# Recognition of a YkgJ family cysteine cluster protein by a minibinder

A proline, flanked by alanine and glycine in the loop that follows two adjacent cysteines, gave this site on a YkgJ family cysteine cluster protein its most distinctive feature. The target came from the PVC group of bacteria, and its partner was a 90-residue minibinder.

Target sequence: MLKVIQDEKPWYANGLSFECTGCGQCCTGAPGYIWVNEEEIEQIAAHLNLSIQEFADRFLRRIKGRFSLLERPHTYDCVFLKDRKCQIYSVRPTQCRTYPWWPQNLKSEKDWREAAAWCEGICANAPTVPYETISQQLAIQIGETPNGDSSL

Starting binder: QLSNWDKRQLKNPDKYYLKDAEAQIELLKEEGGSKKDIKNLEKFAKSVEAGKPPSDKAIKAFIKNEDIIEKVLKDPKLAKKFGYRKHYIN

A model of the two together, with the target as the first chain:
Amino acid sequence: MLKVIQDEKPWYANGLSFECTGCGQCCTGAPGYIWVNEEEIEQIAAHLNLSIQEFADRFLRRIKGRFSLLERPHTYDCVFLKDRKCQIYSVRPTQCRTYPWWPQNLKSEKDWREAAAWCEGICANAPTVPYETISQQLAIQIGETPNGDSSL
Amino acid sequence: QLSNWDKRQLKNPDKYYLKDAEAQIELLKEEGGSKKDIKNLEKFAKSVEAGKPPSDKAIKAFIKNEDIIEKVLKDPKLAKKFGYRKHYIN
């Protein structure tokens, strides 16, 4: 064969150590976007006993057809972070549910170490999460790319 | 639906929209973008900073240039430059 298709084993093939400690750090810090799609908006609004319109008015912002949860203007913490706890944890968006298993954290060992500086749960003493679980979570995050589609 | 909501939201924008507007302004200046858009975005940023409603022209310039925010969020170097958390990018 003139071309060899190399086996693409990612650098994390032996798994990575992670266990959420509830530190709340992924809900804090520099400004960003916590993308939510229409189904997630519906689920969160229902959880809060709000109509979709009431939820959107109070807790969403929009950039180019995508919807994000609001952040507090002075800290940039997620609007649902209170006392280091997510007030909507059981219905949190896919982006928050799949953390830390994001393409940008898994791109290289260097990127993973940078995530470890931020997330208390990324540490050597945490249980090993197997490659298969990491891959499943990554696929969920990639396939669930946030899109607050305002259908035309 | 949210298209009308978006217009309503930007009539009373929170101060975190200031960072988005500043990123739009800076990249338009660097790339030789529309001077009219830059001027209207500067008015948008001034209104947000003052806690006052931006004009319709300022809002339209902000919406027109939303692609710049996508570019910033997808490029780790730009995200770091403007202080966006890189792990918010898919």

Every structure and binding outcome described here was computed, and none was measured. Each design was made from, and compared with, the best one so far, called the template.

## V48I/R85K

The first design altered binder Val48, in helix 3, and Arg85, in the C-terminal loop. Neither had assignable contacts, because the starting binder could not be placed reliably on the target. The predicted outcome for engagement of the target was a loss. The variant also lacked a dependable pose, leaving the effect of these conservative substitutions unexplained.

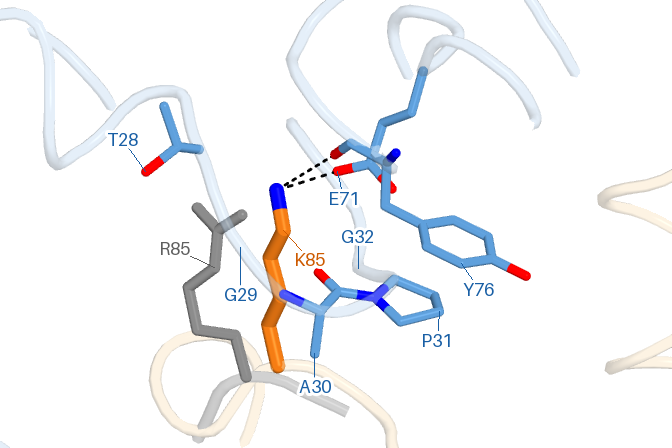
R85K is shown near target Thr28, Ala30 and Pro31, with the old side chain gray, the new one orange and target residues blue. Dashes in these pictures mark polar contacts in a single prediction; the text counts only contacts that most of the models share.

## Y17H

Binder Tyr17, in helix 2 and without a known partner, became histidine. The modelled consequence was weakened binding. No reliable complex emerged to show why the smaller, more polar ring fared worse.

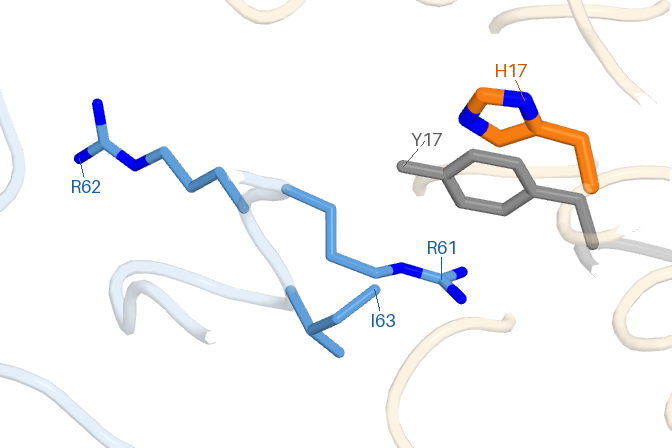
Y17H is shown beside target Arg61, Arg62 and Ile63.

## I89T

Threonine replaced Ile89, an unplaced loop residue near the binder's C terminus. Predicted affinity stayed about level with the template's. The substitution kept a branched side chain and added a hydroxyl, but the pose remained uncertain.

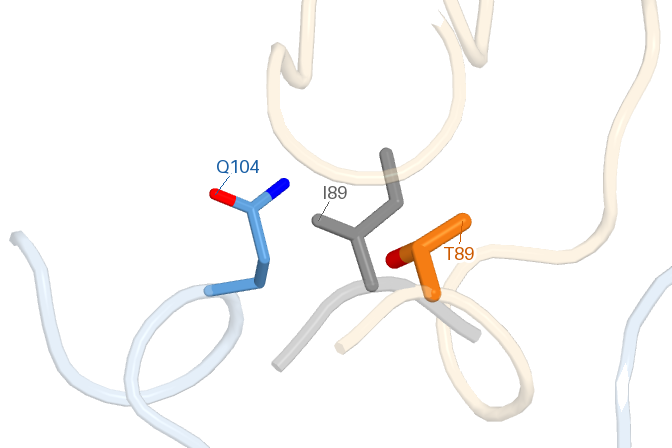
I89T is shown beside target Gln104.

## G83W/Y84M

Binder loop residues Gly83 and Tyr84, both without defined contacts, became tryptophan and methionine. Computed binding trailed that of the template. Losing glycine may have restricted the loop, although no trustworthy pose supported that inference.

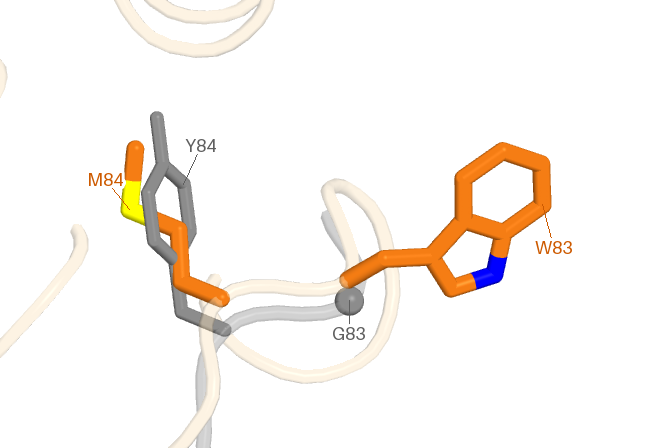
G83W/Y84M is shown in superposition, with no target residue near enough to draw.

## D20A/K74S

This design removed the charges of binder Asp20, in helix 2, and Lys74, in helix 4, whose partners were unknown. The predicted verdict was unfavorable. Contacts again offered no explanation, and the starting sequence remained the template.

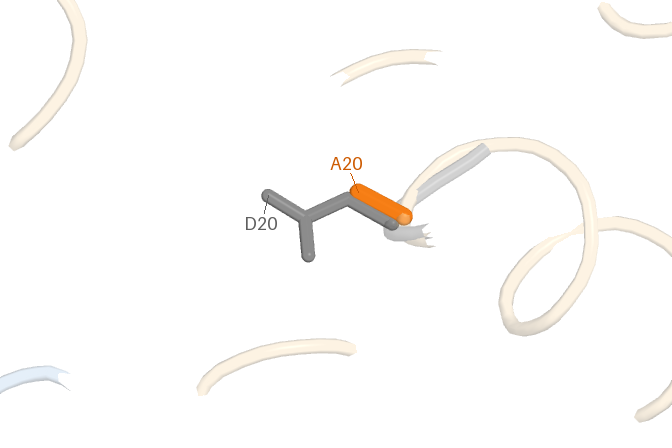
D20A is shown in superposition, with no target residue within drawing range.

## Y16T

Tyr16, in binder helix 2 and likewise unplaced, became threonine. The computed outcome was an improvement, and this design became the template.

The binder now adopted a credible pose, with Thr16 resting against target Arg61. The short, polar side chain may have let the helix settle where a rigid aromatic ring fitted poorly.

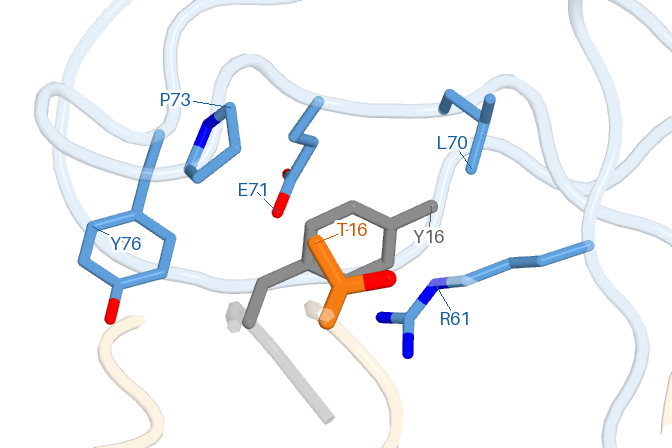
Y16T is shown among target Arg61, Glu71, Pro73 and Tyr76.

## Q1L

Leucine replaced the binder's N-terminal Gln1, which only grazed target Ile52 and Gln53. The expected consequence was preserved binding. Leu1 found no lasting partner, suggesting that this terminus contributed little. Hydrogen bonds appeared from binder Thr16 to target Arg61 and from binder His87 to the backbone of target Tyr33, but the substitution was not retained.

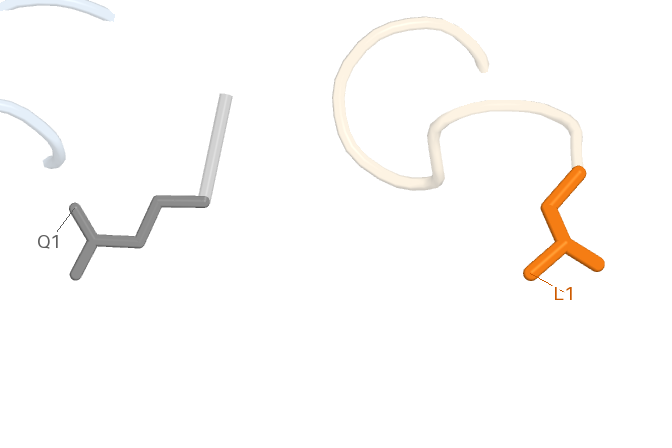
Q1L is shown in superposition, with no target residue close enough to include.

## H87Y

Binder loop residue His87, which lay against target Trp118, became tyrosine. Modelled affinity stayed roughly level, and the template was kept. Tyr87 exchanged that packing for a backbone hydrogen bond to target Gln104, while binder Thr16 bonded to target Arg61. The gains and the loss may have offset each other.

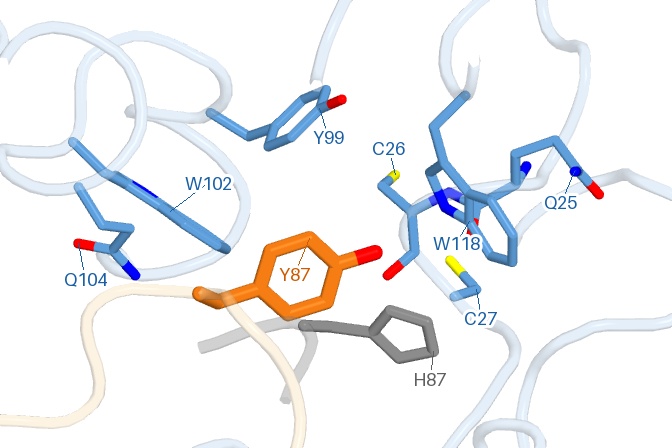
H87Y is shown near target Trp102, Gln104 and Trp118.

## D6E

Asp6, in binder helix 1, touched target Arg62 and formed a salt bridge with it. With glutamate in its place, predicted binding resembled that of the template, which was left unchanged. Glu6 kept both interactions, and binder Glu66 gained contact with target Ile63. This pose apparently had room for the extra methylene group.

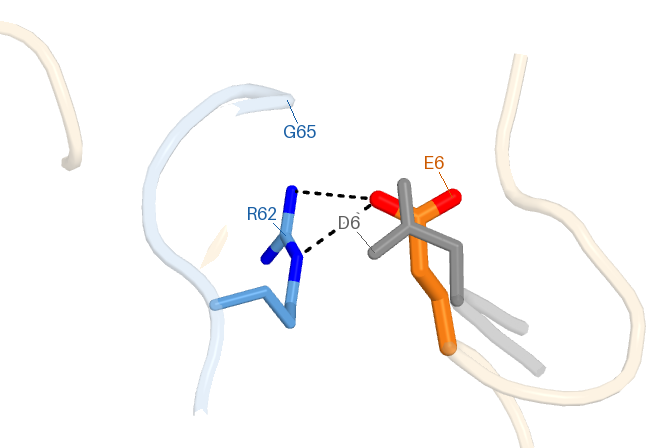
D6E is shown beside target Arg62 and Gly65.

## R85L/Y88Q

Both substitutions fell in the binder's C-terminal loop. Arg85 had leaned on target Ala30 and shared a backbone hydrogen bond with target Pro31, while Tyr88 had touched target Gln141. The computed verdict was unfavorable. The variant could no longer be placed with confidence and was discarded, with neither substitution individually accountable.

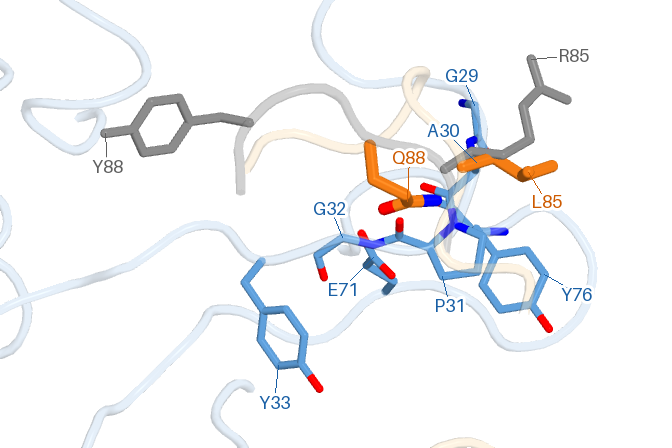
R85L/Y88Q is shown in superposition near target Ala30, Pro31, Tyr33 and Glu71.

## W5L/Y17D

Two binder aromatics gave way to leucine and aspartate. Trp5, in helix 1, had covered target Ala56, Leu60, Arg61, Arg62 and Phe67 and hydrogen-bonded to Asp57. Tyr17 had lain along target Arg61, Arg62 and Ile63, bonding to the Arg62 backbone. The predicted outcome was an improvement, and both substitutions were carried forward.

Leu5 occupied the same patch without the hydrogen bond, and Asp17 formed a salt bridge with target Arg61. The pose shifted, bringing hydrogen bonds from the binder's Ser3 backbone to target Arg62 and from binder Gln9 to the backbones of target Asp57 and Leu60. Some contacts lapsed, including the salt bridge between binder Glu66 and target Arg62. Leucine plausibly sufficed for the nonpolar patch while aspartate added charge complementarity, although this design did not separate their effects.

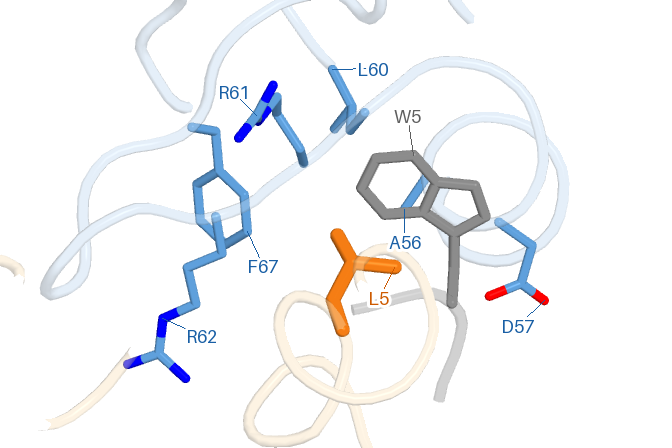
W5L is shown in superposition against target Ala56, Leu60, Arg62 and Phe67.

## Y84F/R85K

Binder Tyr84, which rested on target Pro31, lost its hydroxyl. Lysine replaced binder Arg85, which touched target Ala30 and Trp118 and bonded backbone to backbone with Pro31. The modelled consequence was greatly weakened binding, so the template stood. No reliable pose survived. The hydroxyl, the guanidinium group or both may have mattered more than these contacts suggested.

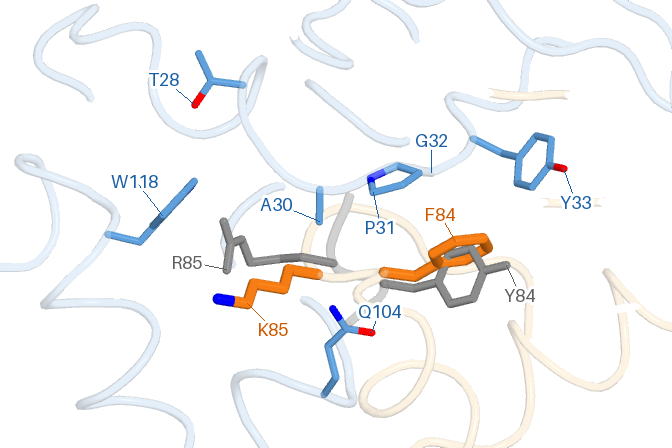
Y84F/R85K is shown near target Ala30, Pro31 and Trp118.

## D6E with Leu5 and Asp17 present

Glutamate again replaced binder Asp6, which now touched target Arg62 without a salt bridge. Predicted affinity fell sharply relative to the template. The design lost its defined pose and was dropped. The shifted helix may have left less room for a side chain that the earlier arrangement had tolerated.

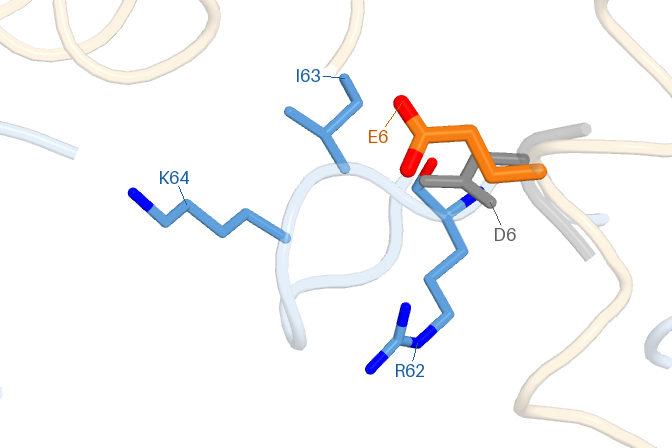
D6E is shown beside target Arg62, Ile63 and Lys64.

## D14N/T16R

Binder loop residue Asp14 became asparagine, and Thr16 became arginine. Asp14 had paired with target Arg61 and touched Pro73, but sat near the like charge of target Glu71. Thr16 had contacted target Pro31 and Tyr33 and hydrogen-bonded to Glu71. Computed binding surpassed that of the template, which this design replaced.

Asn14 kept the Pro73 contact and bonded to the backbone of target Glu71. Arg16 lay across target Pro31, Gly32 and Tyr33, bonded to the Gly32 backbone and formed a salt bridge with Glu71. Binder Lys15 and Lys19 engaged target Pro73 and Tyr76, respectively, while helix 1 gave up some contacts. Together, the substitutions probably turned repulsion near Glu71 into attraction.

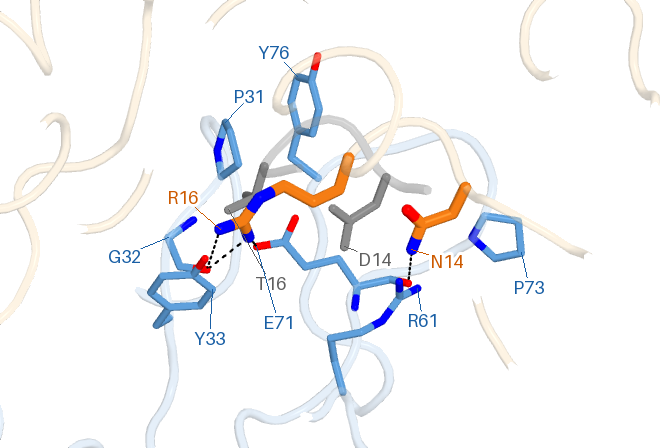
D14N/T16R is shown among target Pro31, Gly32, Arg61, Glu71 and Pro73.

## E70Q/R85L

This design neutralized two binder residues. Glu70, in helix 4, had formed a salt bridge with target Arg66. Arg85 had lain against target Ala30 and bonded to the backbones of Thr28, Ala30 and Pro31. The predicted verdict was strongly unfavorable, and the template was kept. The pose became indeterminate. Glutamine cannot form a salt bridge and a leucine side chain cannot donate hydrogen bonds, so either change could have contributed.

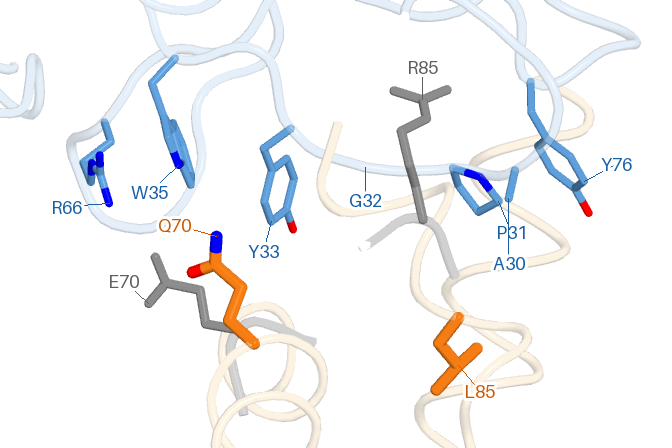
E70Q/R85L is shown in superposition near target Ala30, Pro31 and Arg66.

## R16E

Glutamate reversed the charge of binder Arg16, which spanned the target's Pro31 loop and paired with target Glu71. The computed outcome was a large loss, and arginine was retained. The variant had no dependable pose, most likely because a carboxylate now faced the acidic Glu71.

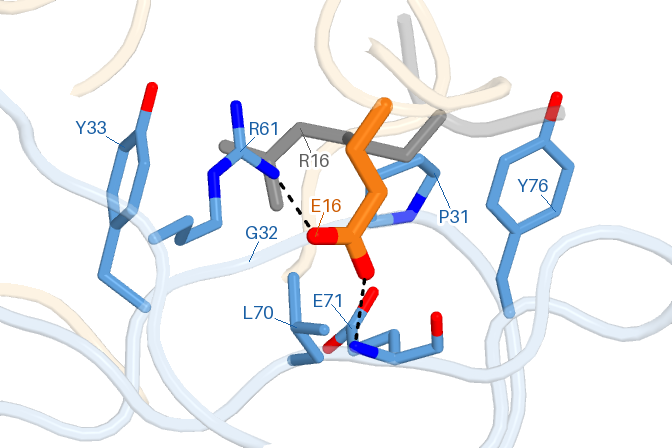
R16E is shown near target Pro31, Gly32, Tyr33 and Glu71.

## Y88R

Arginine replaced binder Tyr88, which by now only brushed target Gln95 and Gln104. The predicted consequence was strengthened binding, and the design became the template.

Arg88 pressed against target Pro31, formed a salt bridge with Glu71 and bonded to the Tyr76 backbone, while its own backbone paired with that of target Tyr33. Anchoring the loop in this way apparently outweighed contacts lost by binder Arg16, Arg85 and His87 with target Tyr33, Ala30 and Gln104, respectively.

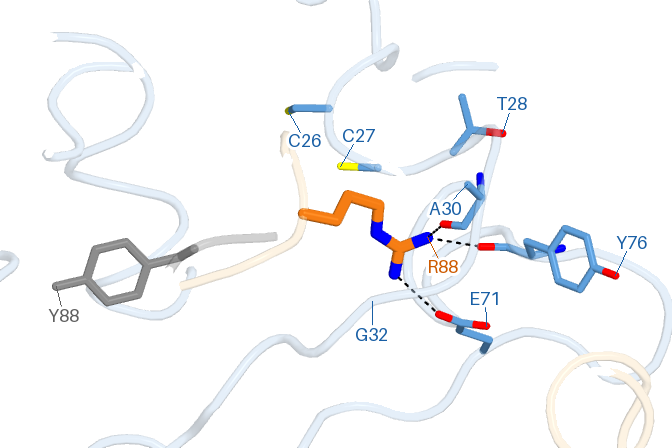
Y88R is shown in superposition near target Gly32, Glu71 and Tyr76.

## D17Y

Binder Asp17, the salt-bridge partner of target Arg61, reverted to tyrosine. Modelled affinity fell relative to the template, so aspartate stayed.

Tyr17 lay against target Arg61 and Arg62 and bonded to the Arg62 backbone. In helix 1, binder Leu5 gained target Gln53 but lost Leu60 and Arg62. Charge pairing thus seemed to suit this position better than aromatic packing, perhaps partly by keeping helix 1 seated.

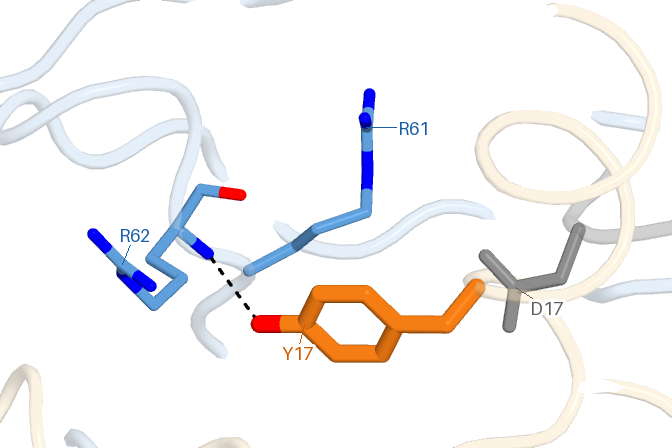
D17Y is shown beside target Arg61 and Arg62.

## What the target wanted from a binder

The best design was the Y88R variant, which carried W5L/D14N/Y16R/Y17D/Y88R relative to the start. Its predicted binding was far better than the starting binder's, and its interface was modelled with confidence.

Final binder: QLSNLDKRQLKNPNKRDLKDAEAQIELLKEEGGSKKDIKNLEKFAKSVEAGKPPSDKAIKAFIKNEDIIEKVLKDPKLAKKFGYRKHRIN

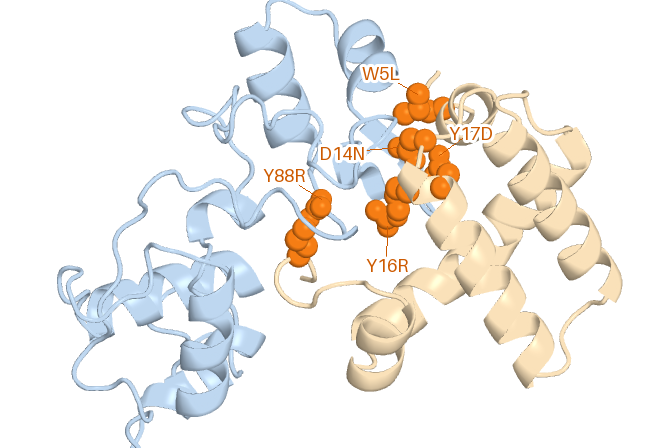
The whole final complex is shown with the target pale blue, the binder pale orange and the side chains that differ from the start as orange spheres.

The predictions favored complementary charges beside the target's Pro31 loop. Arginines at binder positions 16 and 88 lay against that proline, bonded to the target backbone and converged on target Glu71, while Asp17 answered target Arg61. Single substitutions supported each of these choices. Neutral Asn14 near target Glu71, and Leu5 on the patch formed by target Ala56, Leu60 and Phe67, were favored only as members of pairs.

Unchanged binder residues extended the modelled charge pattern: Arg8 met target Asp57, Glu70 met target Arg66, and Lys86 met target Asp111 and Glu114.

The predictions argued against an acid at binder position 16, an aromatic ring at 17 and, once the pose had shifted, glutamate at 6. They also favored keeping binder Arg85 along target Thr28 to Ala30, since every design that replaced it fared worse, although each carried a second substitution.